User: The target is a DUF6221 family protein from Streptomycetaceae, possibly just one domain of it.

Target sequence: MEDMLKFLTARIEEDRRHTIGVHDGSAVLDSHLRMLDAIERLAGDLRGPDPWDSLVHGLLHALRVLAQTYSVHPDYREEEWHP

Starting minibinder: SEEKKKKLEEEAKKEAKNMLKNLKKVIKEAKSEEDVKKVLEVAILFIKYLKLSGIIPEDEDLEKLKKLAEFLREKEEKGELSPEAAREFLKKID

Predicted structure:
């Protein structure tokens, strides 16, 4: 899991630096850092009810879908990270 | 490929259903505005990342998630965000 998150952060930073996309690449990176922070906070809250764990699973699924868009990259791990 | 995209869309629909189910449960049990803020953040992030991936199928549950996020955001901006307001909204989308 953490390896996938590092992979995604690296890919998003590369896209930002190369000015890929029409919108602000800094906004995409900021949203990604917010996602990582949210997952971390929610995982810490898993001492509580099961719904929080299921919400983390849903966010991780969305991250796996995004990682699929970078699946041609040599560091992508299909068997571990496919949705 | 068209087949891969369709598979991702079907899985996204399943996760949207699960996400909505669990967000409703959190809202029903919410004790504070902070719990509802977490619901809003999760809904926004889920939708945003599917959009970034190009995977936004037409789906009833996904539309409900978008409406929930819009409603909660509007309430937060007005200083009216609360578990009670969120519960009232849930009755309307069921």
């Amino acid at each position: 899991m953490e390896d996938m998150l590092k992979f995604l952060t690296a890919r998003i930073e590369e896209d930002r630096r190369h000015t890929i996309g029409v919108h602000d690449g800094s906004a995409v990176l900021d949203s990604h850092l917010r996602m990582l922070d949210a997952i971390e906070r929610l995982a810490g809250d898993l001492r509580g009810p099961d719904p929080w764990d299921s919400l983390v699973h849903g966010l991780l699924h969305a991250l796996r879908v995004l990682a699929q868009t970078y699946s041609v990259h040599p560091d992508y791990r299909e068997e571990e990270w496919h949705p | 490929s068209e087949e891969k995209k369709k598979k991702l869309e079907e899985e996204a629909k399943k996760e949207a259903k699960n996400m909505l189910k669990n967000l409703k449960k959190v809202i029903k049990e919410a004790k504070s505005e902070e719990d509802v803020k977490k619901v809003l953040e999760v809904a926004i992030l889920f939708i945003k990342y599917l959009k970034l991936s190009g995977i936004i199928p037409e789906d009833e549950d996904l539309e409900k998630l978008k409406k929930l996020a819009e409603f909660l955001r509007e309430k937060e901006e007005k200083g009216e965000l609360s578990p009670e307001a969120a519960r009232e909204f849930l009755k309307k989308i069921d």

What is the site like?

Expert: It is a mostly helical surface, including target M35, L42, W52, L55, G58, H61, A62, V65 and L66. The binder lays its first two helices across it. Every structure and binding outcome here is computed, not measured.

User: With that design as the baseline, what does M19Y do?

Expert: It gives a large predicted loss. Binder M19, in the first helix, rests against target G58, and the tyrosine variant cannot be placed reliably. A rigid ring may not fit where flexible methionine does.

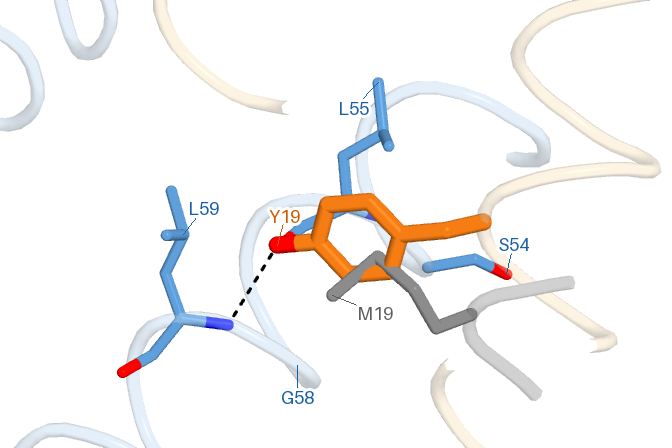
M19Y near target L55, G58 and L59, with the old side chain gray, the new one orange and target residues blue. The close-ups each come from a single predicted structure, whose polar contacts are dashed; the text follows the consensus of the predictions, so the two can differ.

User: What about N22A?

Expert: Predicted affinity decreases. Binder N22 touches target P51, S54 and L55, whereas alanine makes no lasting contact. The binder shifts and loses its salt bridges to target D45 and R41, so asparagine may help position it.

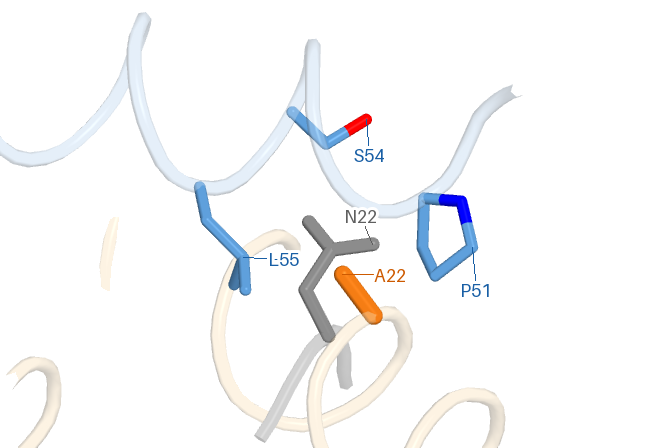
N22A beside target P51, S54 and L55.

User: And E11Q with E15H?

Expert: Computed binding goes down. Binder E11 only grazes target H61 and P83, while E15 leans on H61. Both replacements touch H61, and histidine also reaches target G58. However, the binder moves and its E41 leaves target A38, so added local contact need not mean a better fit.

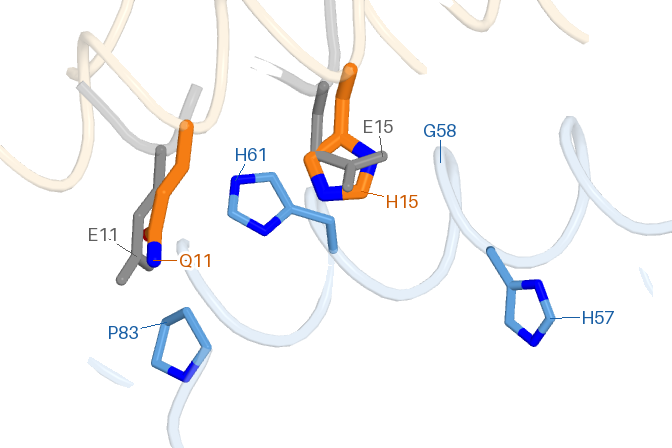
E11Q and E15H near target G58, H61 and P83.

User: How do E11D and E15D fare?

Expert: They are expected to reduce affinity sharply, and no reliable complex emerges. Aspartate keeps the charge but is shorter, so reach toward target H61 may matter, though either mutation could be responsible.

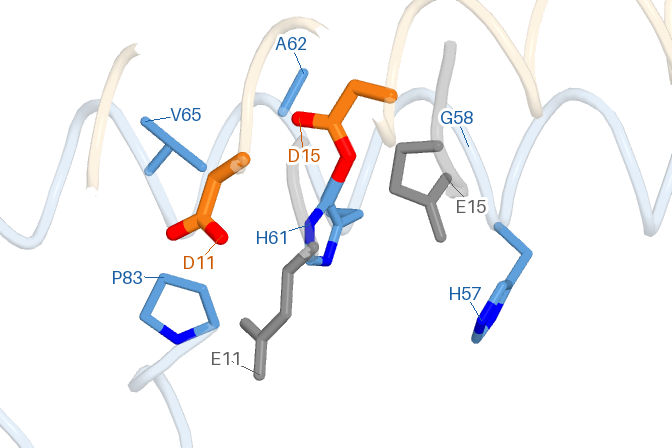
E11D and E15D near target H57, H61 and P83.

User: What happens with N22I and S53Y?

Expert: The predicted loss is large. Isoleucine keeps target S54 and L55 but loses P51. On the second helix, binder S53 touches target V65 and hydrogen-bonds to the L66 backbone. Tyrosine gives up both, lying against target H32 and L66. The binder shifts, perhaps to accommodate the added bulk.

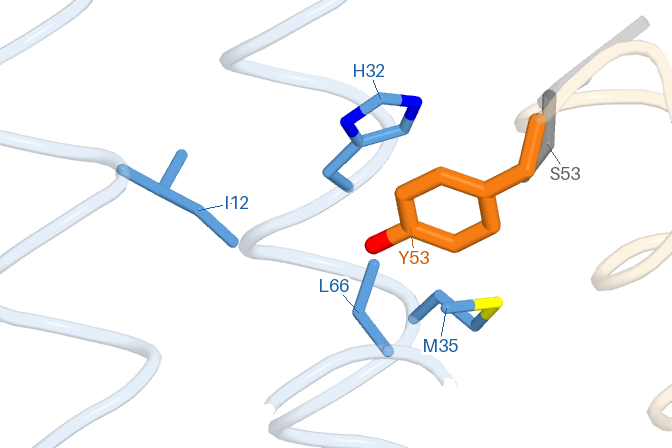
S53Y near target H32, M35 and L66, with the old binder overlaid on the new pose.

User: What does K25R do?

Expert: Predicted affinity decreases steeply. Binder K25 lies against target P51, and the arginine variant has no dependable placement. The charge is unchanged, and the contacts do not explain the result.

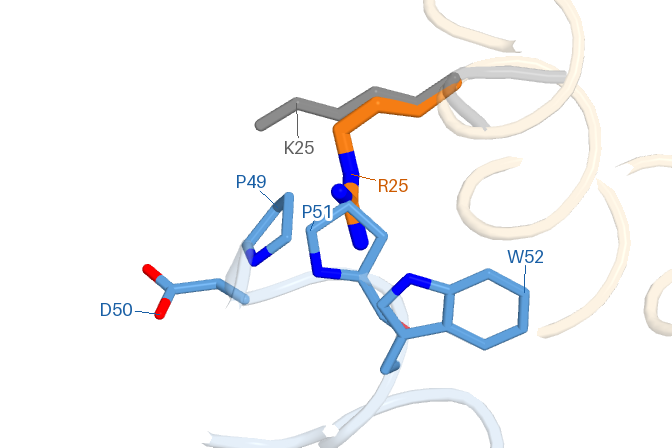
K25R near target D50, P51 and W52, overlaid on the baseline pose.

User: How about M19S with L50F?

Expert: This pair is a predicted loss. Serine gives up target G58 and only brushes L55, while phenylalanine loses the contact binder L50 makes with target V65. Together with M19Y, this suggests position 19 suits a flexible hydrophobic chain, though L50F may contribute here.

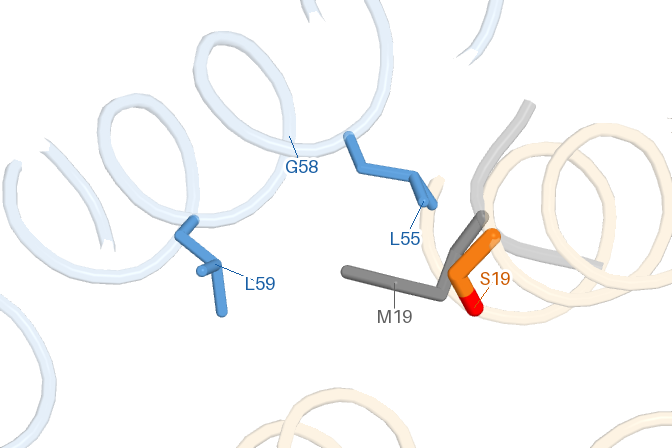
M19S near target L55, G58 and L59.

User: And K4N with E15K?

Expert: Computed binding goes down sharply, leaving the complex uncertain. Binder K4 only skims target Q68, so the charge reversal beside target H61 is the likelier cause, but it is not isolated.

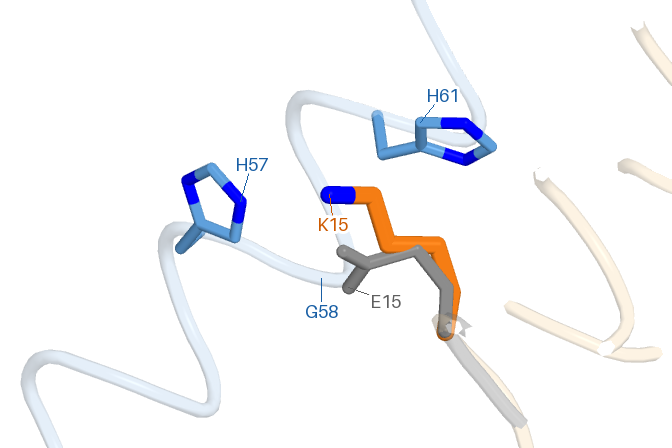
E15K near target H57, G58 and H61, overlaid on the baseline pose.

User: What about K48Q?

Expert: It is expected to reduce affinity greatly. Binder K48 hydrogen-bonds to target S31 but sits near the positive R34. Glutamine would remove that repulsion, yet the variant finds no convincing position. Lysine's reach to S31 may matter more in this baseline.

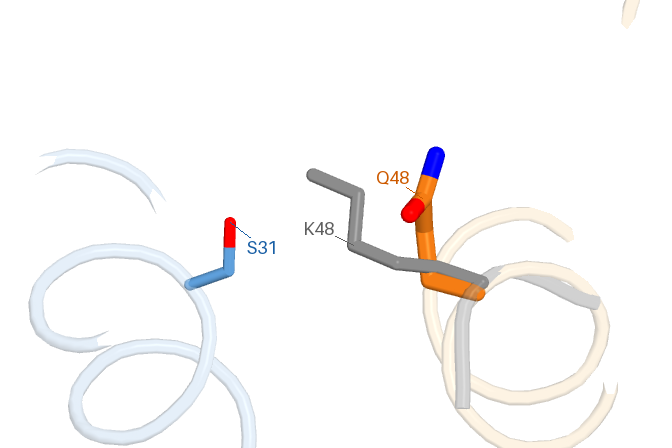
K48Q beside target S31, overlaid on the baseline pose.

User: How does K4A with E15R do?

Expert: It brings a large predicted loss, with no trustworthy complex. As with E15K, a positive side chain may suit the area around target H61 poorly, although binder K4 changes in both variants.

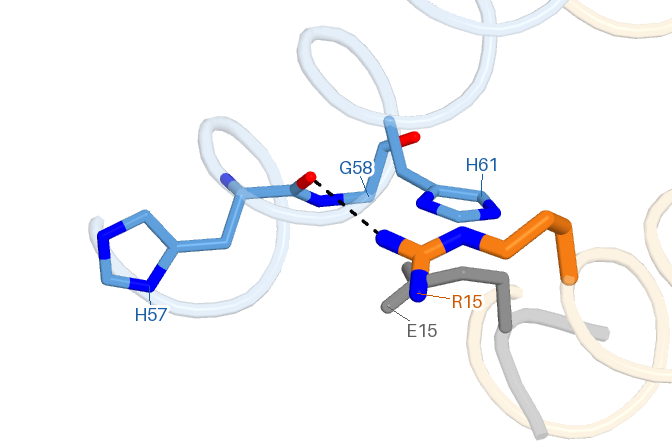
E15R near target H57, G58 and H61.

User: What of E15L with V42A?

Expert: Predicted affinity decreases greatly, and the binder's position is unresolved. Leucine removes the charge beside target H61, while alanine shortens binder V42, which rests on target L55 and L59. This variant cannot separate the effects.

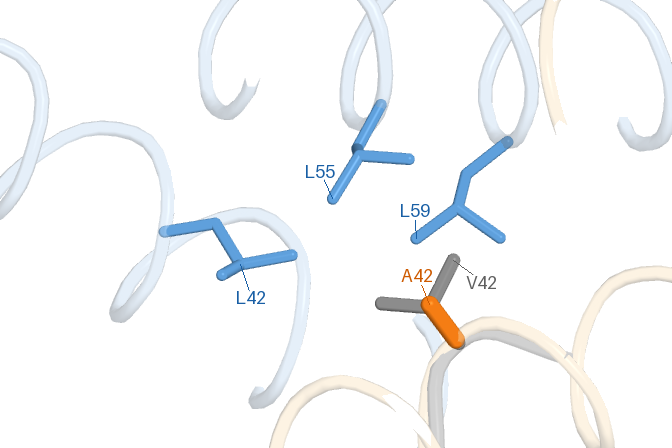
V42A near target L42, L55 and L59, overlaid on the baseline pose.

User: And V42A with Y49L?

Expert: That is a large predicted gain, and it becomes the baseline. Binder Y49 spreads across target S31, H32, M35, A62, L63 and L66, hydrogen-bonding to H32. Leucine gives up that bonding and settles among target M35, I39, A62 and L63, a nonpolar pocket that suits its chemistry.

Binder A42 only grazes target L42 and L59, but binder M19 now reaches target L55 and L59, and V26 reaches L55. The smaller side chains may let the helices seat better, despite a lost salt bridge to target D45. Neither mutation is tested alone, so the credit belongs to the pair.

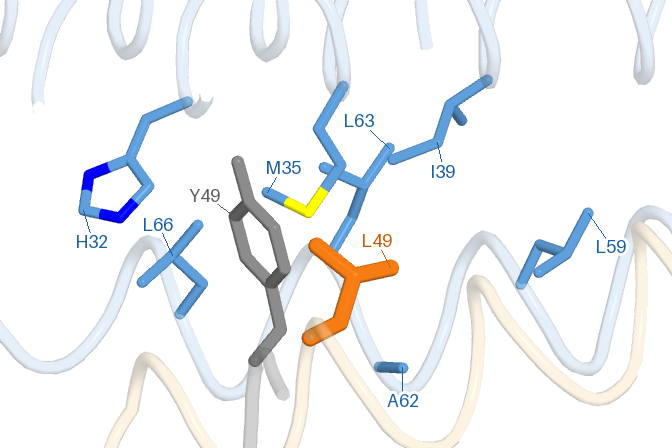
Y49L among target M35, I39, A62 and L63.

User: On that baseline, what do L45Q and F46M do?

Expert: Computed binding goes down. Binder L45 covers target A38 and I39, whereas glutamine keeps only I39. Methionine retains the contacts of F46 with target G58 and A62 and adds L59. New hydrogen bonds form elsewhere, but a polar amide may suit this hydrophobic patch poorly, and losing the ring could also matter.

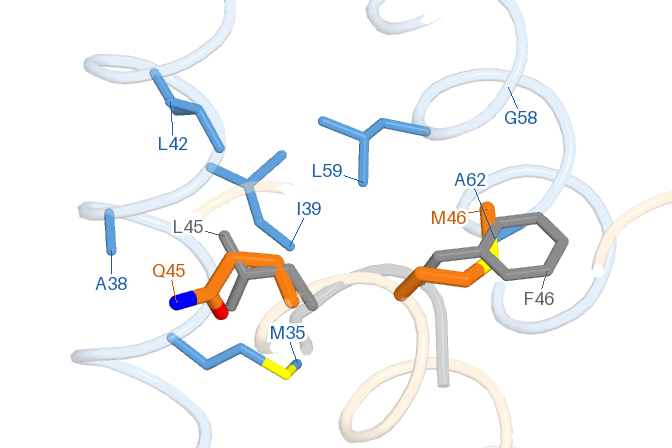
L45Q and F46M near target A38, I39, G58, L59 and A62.

User: How about K38Y with E41Y?

Expert: They are expected to reduce affinity. Tyrosine at binder 38 keeps target L42, L46 and W52 and adds D45. Tyrosine at 41 still touches target L42 but cannot keep glutamate's salt bridge to target R41. The rings apparently do not compensate for the lost charges.

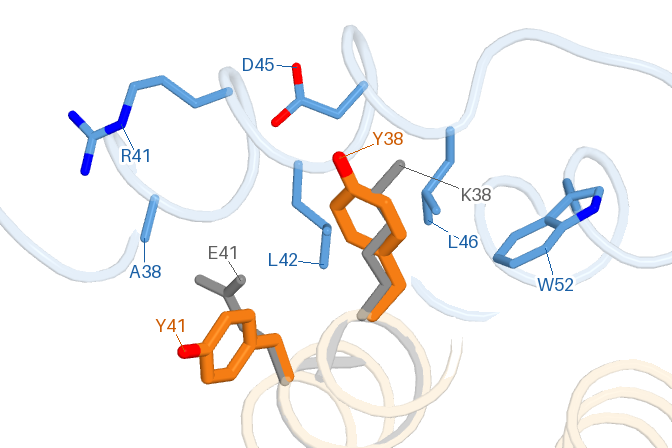
K38Y and E41Y near target R41, L42, D45, L46 and W52.

User: What happens with E11I and V36A?

Expert: Predicted affinity increases, and both mutations join the baseline. Where binder E11 only brushes target H61 and P83, isoleucine sits against P83, a good nonpolar match for proline's ring. Binder L8 trades P83 for target Q68. Position 36 makes no lasting target contact either way, so E11I is the more plausible contributor, though it is not isolated.

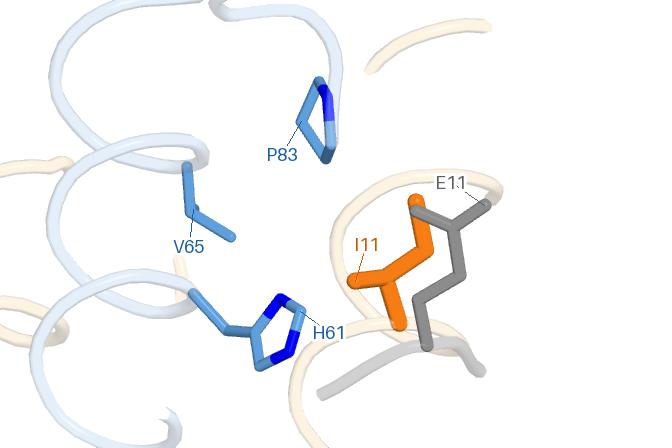
E11I near target H61, V65 and P83.

User: And L52A?

Expert: It is expected to enhance affinity and is carried forward. Alanine touches target H32 and L66 just as binder L52 does, and binder L8 regains target P83. Less bulk may ease the fit, but the contacts offer little explanation.

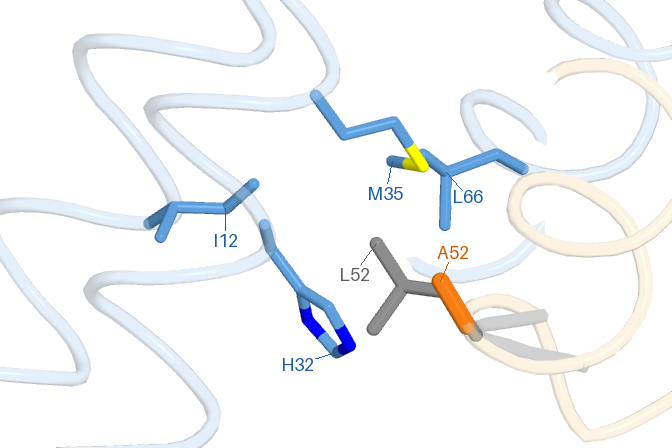
L52A near target H32, M35 and L66.

User: What about A42L with L45Q?

Expert: The result is a large predicted loss, with no credible placement. Binder A42 lightly touches target L42, L55 and L59, where leucine may be too bulky. Glutamine also replaces the leucine covering target A38, I39 and L42. The earlier L45Q variant still docks, which points toward crowding at binder 42, although its baseline and partner mutation differ.

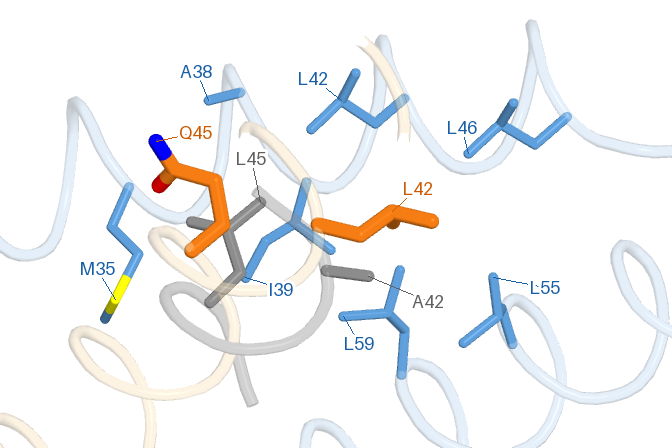
A42L and L45Q near target A38, I39, L42, L55 and L59.

User: Which design is best overall?

Expert: The one carrying E11I, V36A, V42A, Y49L and L52A. It shows a large predicted gain over the start, with a confidently modelled interface.

Its sequence: SEEKKKKLEEIAKKEAKNMLKNLKKVIKEAKSEEDAKKVLEAAILFIKLLKASGIIPEDEDLEKLKKLAEFLREKEEKGELSPEAAREFLKKID

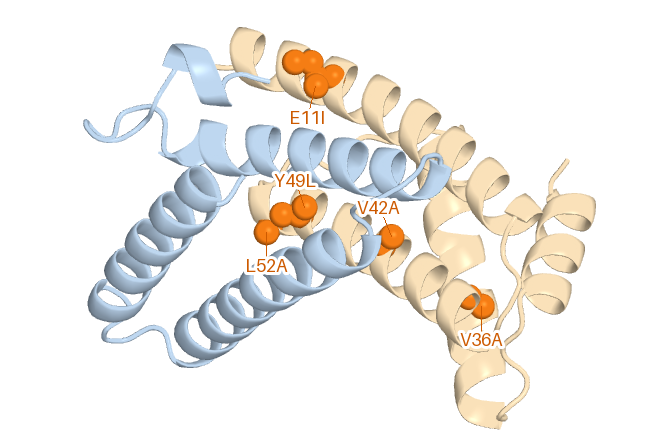
The final complex, with the target pale blue, the binder pale orange and the changed side chains as orange spheres.

User: So what does this target want from a binder?

Expert: The predictions favor a close hydrophobic fit. On the binder's second helix, L49 occupies the pocket of target M35, I39, A62 and L63, L45 covers target A38, I39 and L42, and F46 lies over target G58 and A62. On the first helix, M19, L23 and V26 gather around target L55, while L8 and I11 meet target P83. Small side chains are favored at binder 52 and, alongside L49, at 42.

Around that core, the predictions favor keeping binder E15 by target H61, N22 by S54, K25 by P51 and S53 by V65 and L66, along with binder K38, E41 and K48. They disfavor tyrosine at binder 19 and, on evidence from paired mutations, bulk at 42 or 53, a polar residue at 45 and replacing E15.